Scientist: A methionine stands out in this site on the flagellar protein FliS from Eubacteriales, ringed by side chains of our starting nanobody.

The target is: MNDYQKKYLEQSIMQMSQGELLVLTFDEAIKSLKKANLALEDKNYDIFEEALKKTTKIIRYLHNTLDMEQPISRDLARLYDFITFDLGLVQAGRERRQEELPKLVDILSDLRDGFLGASKIARDTHIPKEAKIVG

The nanobody is: EVQLVESGGGLVQPGRSLTLSCAASGFDFEFHIMGWYRQAPGKQRELVAAILFDRKKYADSVKGRFTISRDNAKNSIYLQMNSLRPEDTALYYCAANVLGVESLYWGQGTQVTVSS

Predicted complex (target, then binder):
Amino acid sequence: MNDYQKKYLEQSIMQMSQGELLVLTFDEAIKSLKKANLALEDKNYDIFEEALKKTTKIIRYLHNTLDMEQPISRDLARLYDFITFDLGLVQAGRERRQEELPKLVDILSDLRDGFLGASKIARDTHIPKEAKIVG
Amino acid sequence: EVQLVESGGGLVQPGRSLTLSCAASGFDFEFHIMGWYRQAPGKQRELVAAILFDRKKYADSVKGRFTISRDNAKNSIYLQMNSLRPEDTALYYCAANVLGVESLYWGQGTQVTVSS
Repeated sequence: MNDYQKKYLEQSIMQMSQGELLVLTFDEAIKSLKKANLALEDKNYDIFEEALKKTTKIIRYLHNTLDMEQPISRDLARLYDFITFDLGLVQAGRERRQEELPKLVDILSDLRDGFLGASKIARDTHIPKEAKIVG
Repeated sequence: EVQLVESGGGLVQPGRSLTLSCAASGFDFEFHIMGWYRQAPGKQRELVAAILFDRKKYADSVKGRFTISRDNAKNSIYLQMNSLRPEDTALYYCAANVLGVESLYWGQGTQVTVSS
């Protein structure tokens, strides 16, 4: 395998950038929230609770990966705390809180789009430190 | 410390099956890319399969024969290898792309030999 083939292999799924990995992580949380909403419509509470637990686990992971030396991390931490709190209300309230699920999807989608935009800007300007916004 | 430990390799006849396992420790691997690579003697290491959440990718040479899976409770990934061929003979490595780390982590490898 020549050097060019080696570089393409290294740019495969296994060599995904930190920003790309974050975007996919947000996508997984969004997917799990949508699964929870569908499960709630079907009154399948086992799937609903499993999907909410997965979402909560992802948000806690993202929160724990924050570099608290970065100014934006305080705002992100507060937002992650809100999301975690609201997920708890949804789990307890079920159908009574179902309207929160699309709102949480919107919040996570905005975060995902923000990280996607920052990742593209960093690549275009050759700024190596977009990894400072981890989480 | 991150550790990846492969097992399940061995000598097998063509057309038979093997399952490889990789146990991970030192990170929460369910949020990171995990994969299998292989290296035959005199050849470069190549990706066999990768998994992130429910997303899977396979090398063309193994599609339909190999299946990657994960068990988050055991911090393990697996490679189910069916319809093995002599050209699948290689040292198989577990690898991880971990958030916050610039390079892949590697296991020690487990040998798979397919011969009559």

Colleague: That is the target's Met14, numbering sequentially along each chain, with no antibody scheme. Every structure and outcome here is computed, and no binding has been measured.

Scientist: Do E30M and G100S together weaken or strengthen the binder's grip?

Colleague: Neither, the predicted grip is essentially unchanged. In CDR1, Met30 trades a salt bridge to target Lys57 for packing against it. In CDR3, Ser100 loses glycine's backbone hydrogen bond to target Gln18. Only improvements carry forward, so the start remains the current lead.

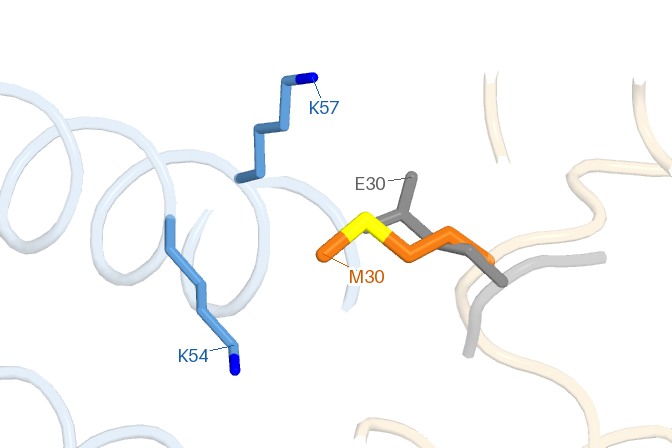
E30M is shown with the old side chain gray, the new one orange, and target Lys54 and Lys57 blue. Only one of the repeated predictions is pictured each time, with dashes for its possible hydrogen bonds; the description keeps to bonds found in a majority of the models.

Scientist: Does D54Y reduce binding?

Colleague: Yes, it reduces predicted binding. Asp54 in CDR2 forms a salt bridge with target Lys31, despite the like charge of target Glu28 nearby. Tyrosine cannot be placed reliably, leaving the cause unclear.

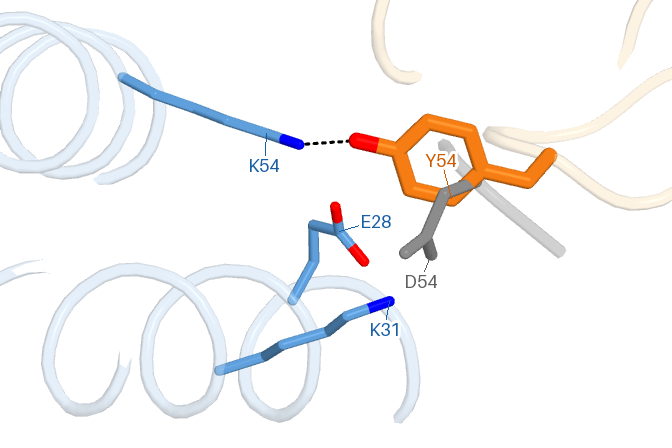
D54Y is shown beside target Glu28, Lys31 and Lys54.

Scientist: How does a design with F31L and H32N compare with the current lead?

Colleague: It probably matches it. In CDR1, Leu31 keeps phenylalanine's packing against target Ile58 and Tyr61, but not Lys57. Asn32 keeps histidine's hydrogen bond to Tyr61 without the packing, and the backbone of binder Leu99 gains another to that tyrosine.

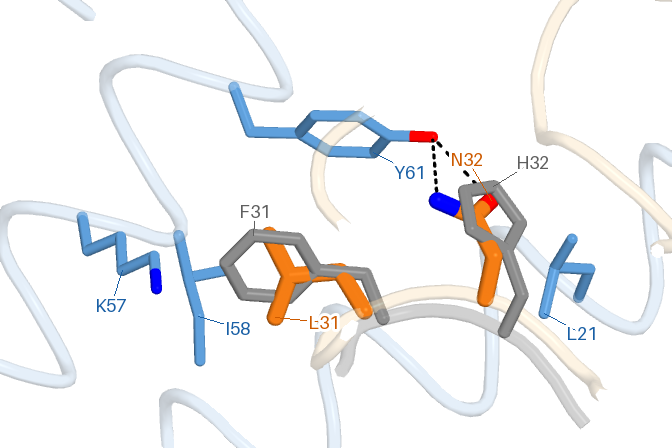
F31L and H32N appear with target Leu21, Lys57, Ile58 and Tyr61.

Scientist: Does M34G loosen or tighten the grip?

Colleague: Neither, in the prediction. This CDR1 position only grazes target Met14, with or without a side chain.

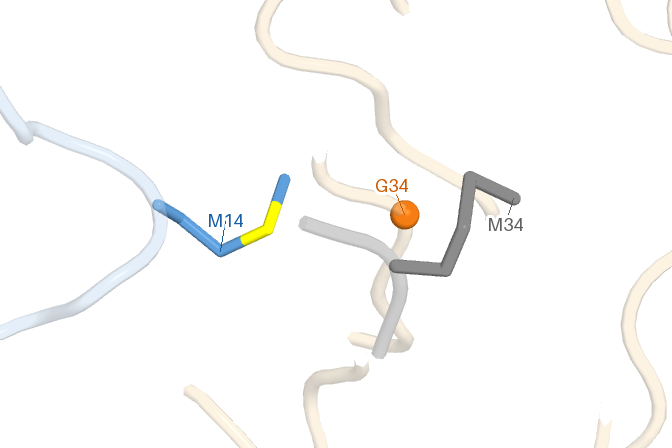
M34G is shown with target Met14.

Scientist: Does D54Q reduce binding?

Colleague: No, modelled binding holds. Neutral glutamine gives up both the attraction to target Lys31 and the repulsion from target Glu28, which may cancel out.

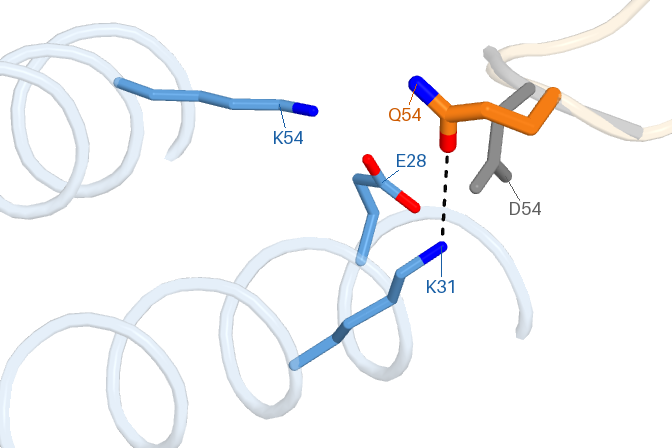
D54Q appears beside target Glu28, Lys31 and Lys54.

Scientist: How does L104I fare against the current lead?

Colleague: It probably matches it. Leu104 in CDR3 rests against target Met14 and Gln15, whereas isoleucine only brushes Met14, so that packing seems dispensable.

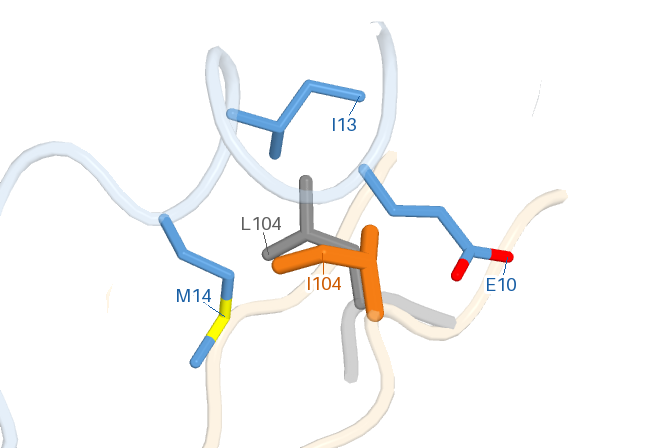
L104I is shown near target Glu10, Ile13 and Met14, with the old binder laid onto the new pose.

Scientist: Do F31L, H32N and I33A weaken or strengthen the grip?

Colleague: They strengthen the predicted grip, and this design becomes the current lead. Leu31 and Asn32 behave as before. Ile33 lay against target Ile13, Met14, Met16 and Leu21, while alanine hardly reaches that patch, and binder Ala50 now meets Ile13. Since the other two changes were neutral as a pair, I33A appears decisive in their company, perhaps by relieving crowding.

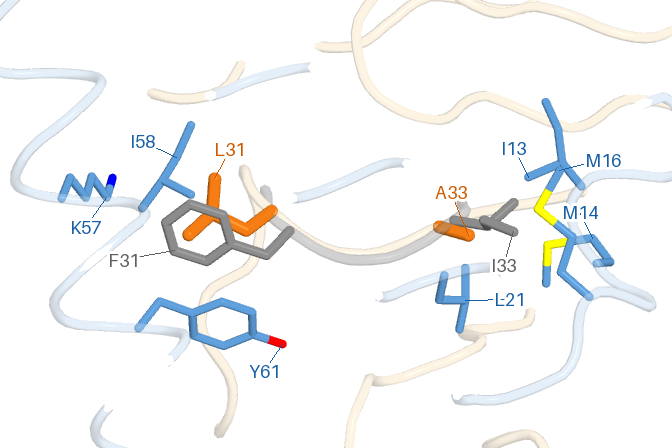
F31L and I33A appear with target Ile13, Met14, Met16, Leu21, Lys57, Ile58 and Tyr61.

Scientist: Does D54R reduce binding?

Colleague: No, binding is predicted to hold. Arginine turns the repulsion from target Glu28 into a salt bridge, but sits near target Lys31 and Lys54. This mixed patch seems to offer either charge a compromise.

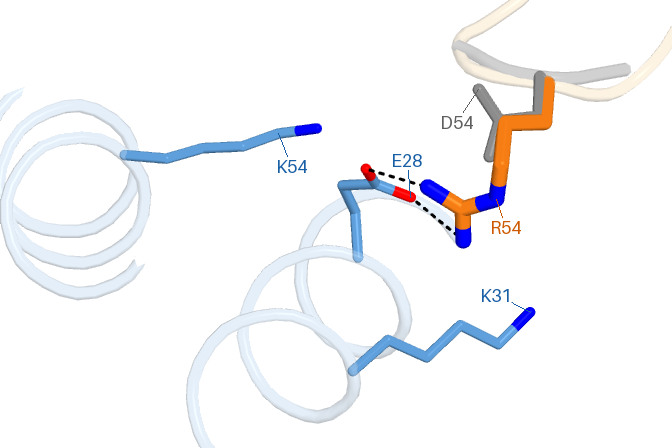
D54R is shown among target Glu28, Lys31 and Lys54.

Scientist: Evaluate F53N against the current lead.

Colleague: It probably performs about the same. The CDR2 ring lies against target Thr25 and Glu28, while asparagine merely skims Glu28. New packing, of binder Ala33 on target Ile13 and binder Leu99 on target Thr65, may compensate.

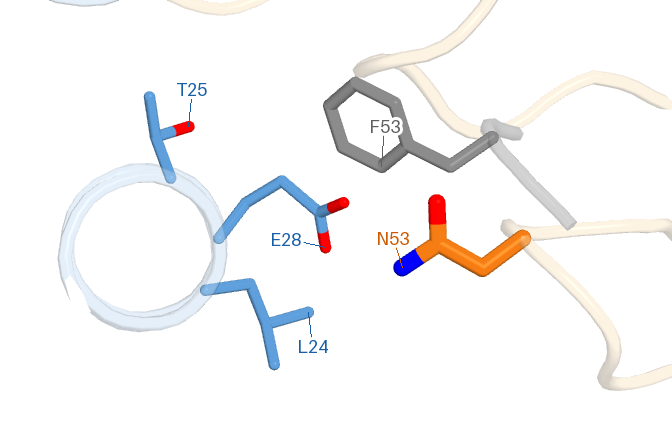
F53N appears with target Leu24, Thr25 and Glu28.

Scientist: What do A50L, R55E and L104E do to the grip?

Colleague: They weaken it in the model. Ala50 in CDR2 fits against target Ile13 and Met14, but neither Leu50 nor Glu55, replacing a lightly touching arginine, finds a steady contact. Glu104 gains packing on Met14, yet the pose shifts and binder Asn97 loses its hydrogen bond to that residue's backbone. Leucine may be too bulky, though no single change can be blamed.

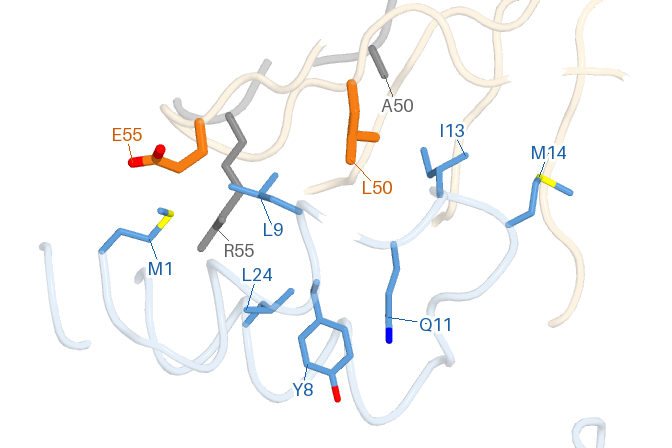
R55E and A50L are shown with target residues including Leu9, Ile13, Met14 and Leu24.

Scientist: Do K57Q and E102P reduce binding?

Colleague: No, they increase predicted binding, and both join the current lead. The binder's own Lys57, in CDR2, simply leaned on target Ile13. Glutamine also hydrogen-bonds to that residue's backbone and packs against target Ser12. Position 102 in CDR3 makes only glancing contact either way, so Gln57 is the likelier contributor, though it is not tested alone.

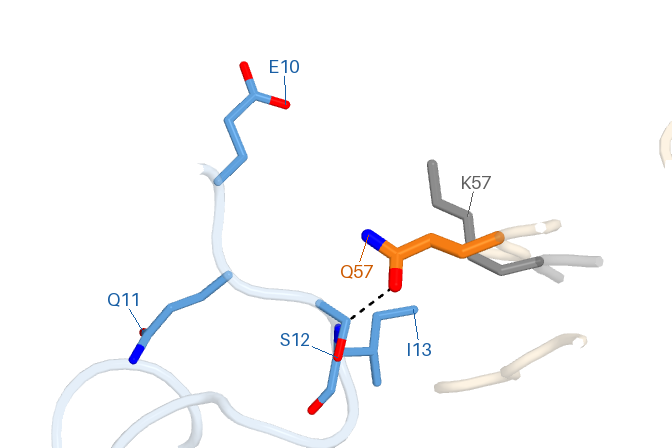
K57Q appears beside target Glu10, Gln11, Ser12 and Ile13.

Scientist: How does a design with D28P and L52Q compare?

Colleague: It probably underperforms the current lead by a wide margin. Pro28 in CDR1 still touches target Tyr61 but loses aspartate's salt bridge to target Lys57. Gln52 in CDR2 keeps leucine's contact with target Ile13 but loses Leu24. The lost charge pair and a polar amide in a greasy patch could both matter.

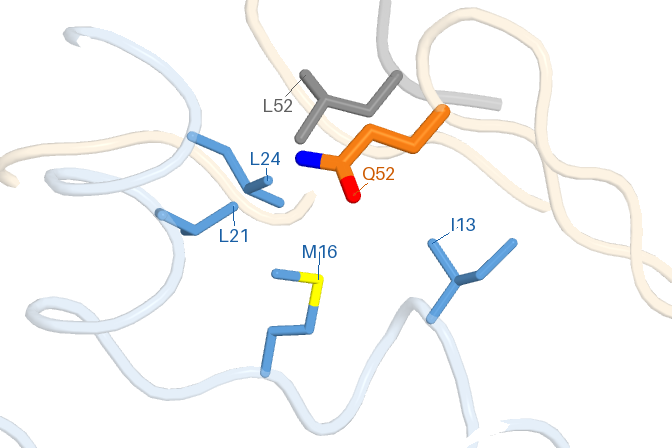
L52Q is shown with target Ile13, Met16, Leu21 and Leu24.

Scientist: Do A33M, L52I and N97W weaken or strengthen the grip?

Colleague: They weaken the computed grip. Asn97 in CDR3 hydrogen-bonds to the target backbone at Ile13, Met14 and Met16. Tryptophan loses those bonds and, like Met33, rests on target Met16. Ile52 keeps target Leu24 but loses Ile13, the pose shifts, and binder Ala50 loses its packing. Added bulk and lost hydrogen bonds are plausible causes that this design cannot separate.

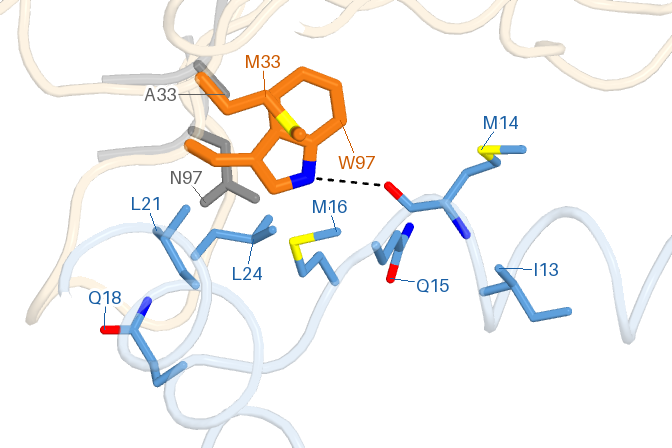
N97W and A33M appear with target residues including Ile13, Met14 and Met16.

Scientist: Do M34I, V98I and V101K reduce binding?

Colleague: No, they are expected to increase it, and all three enter the current lead. Ile34 still only grazes target Met14, while CDR3 positions 98 and 101 keep their backbone hydrogen bonds to target Gln18. Target Leu24 switches partners from binder Leu52 to Phe53, but the contacts do not explain the gain.

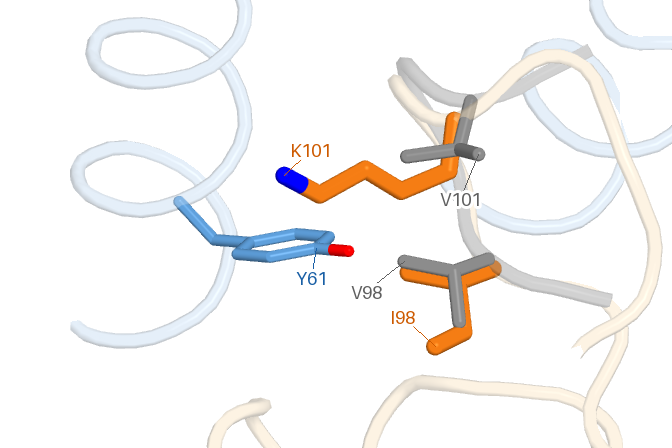
V98I and V101K are shown with target Tyr61.

Scientist: Evaluate E30D against the current lead.

Colleague: It probably matches it. The shorter acid keeps the salt bridge to target Lys57, although binder Asp28 loses its own.

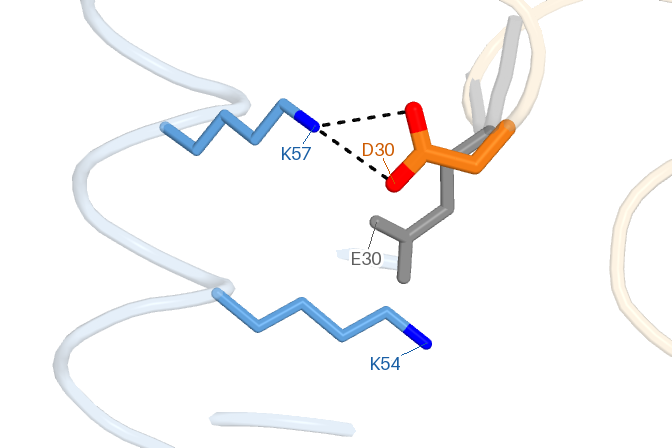
E30D appears beside target Lys54 and Lys57.

Scientist: Does F29V loosen or tighten the grip?

Colleague: It tightens the predicted grip and is kept in the current lead. Neither residue at this CDR1 position steadily touches the target. Binder Asn32 gains packing on target Tyr61 as Asp28 loses it, and binder Leu31 leaves target Ile58. The effect may be indirect, through the loop's shape.

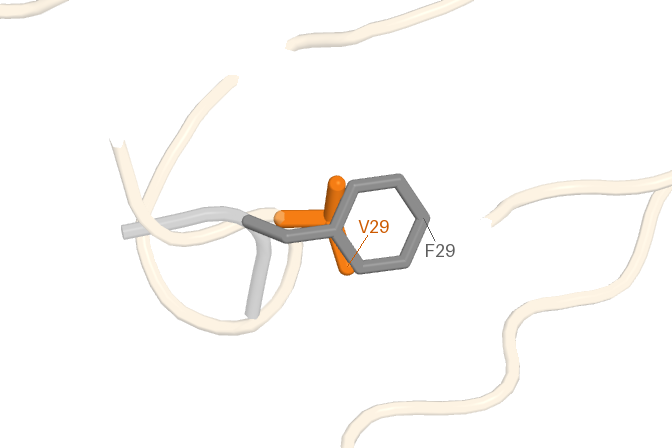
F29V is shown with no target residue close enough to draw.

Scientist: Do R55Y and Q57S reduce binding?

Colleague: No, computed binding holds. Tyr55 exchanges arginine's contact with target Leu9 for Met1, Lys6, Glu10 and Leu24. Ser57 hydrogen-bonds to the target backbone at Glu10, where glutamine reached Gln11 and Ile13. It looks like an even trade.

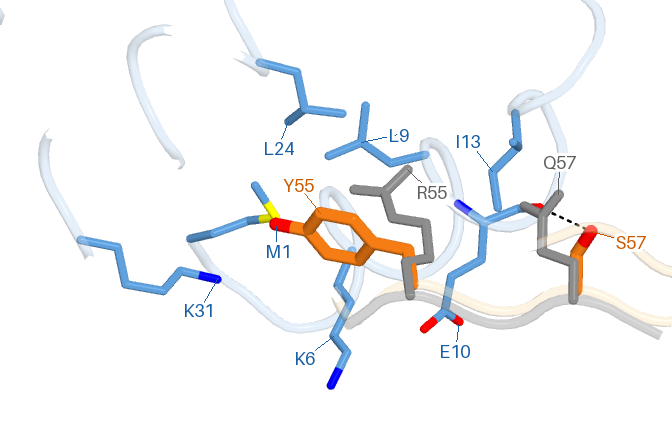
R55Y and Q57S appear with target residues including Met1, Lys6, Leu9, Glu10, Ile13 and Leu24.

Scientist: Which design is best overall?

Colleague: The one carrying F29V, F31L, H32N, I33A, M34I, K57Q, V98I, V101K and E102P. It is predicted to be far better than the start, with a confidently modelled interface.

Its sequence is: EVQLVESGGGLVQPGRSLTLSCAASGFDVELNAIGWYRQAPGKQRELVAAILFDRKQYADSVKGRFTISRDNAKNSIYLQMNSLRPEDTALYYCAANILGKPSLYWGQGTQVTVSS

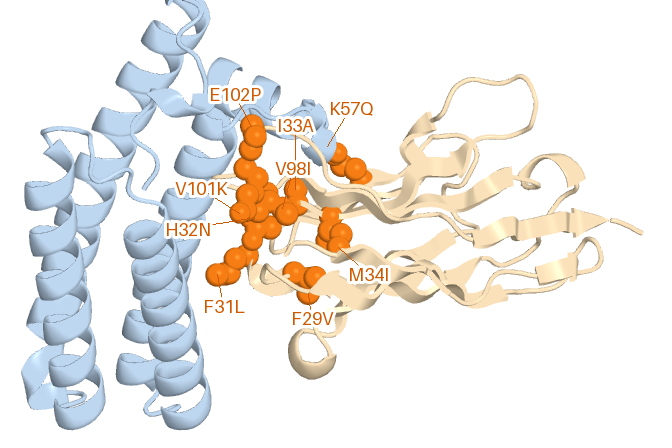
The final complex shows the target pale blue, the binder pale orange, and side chains that differ from the start as orange spheres.

Scientist: What does this target want from a binder?

Colleague: Around target Ile13 and Met14, the predictions favor small side chains at binder positions 33 and 50, nonpolar packing from Tyr37 and Leu52, and amides at 57 and 97 that hydrogen-bond to the target's backbone. The CDR3 backbone holds target Gln18, while binder Leu99 lies against target Leu21, Leu22, Thr25 and Tyr61. In CDR1, the favored design has valine at 29, Leu31 and Asn32 against target Tyr61, and an acid near target Lys57, though Glu30 itself is replaceable.

Binder position 54 accepts aspartate, glutamine or arginine, but fares worse with tyrosine. The predictions also disfavor designs that add bulk at 33, 50 or 97, or pair a polar residue at 52 with proline at 28, although those warnings rest on combined changes.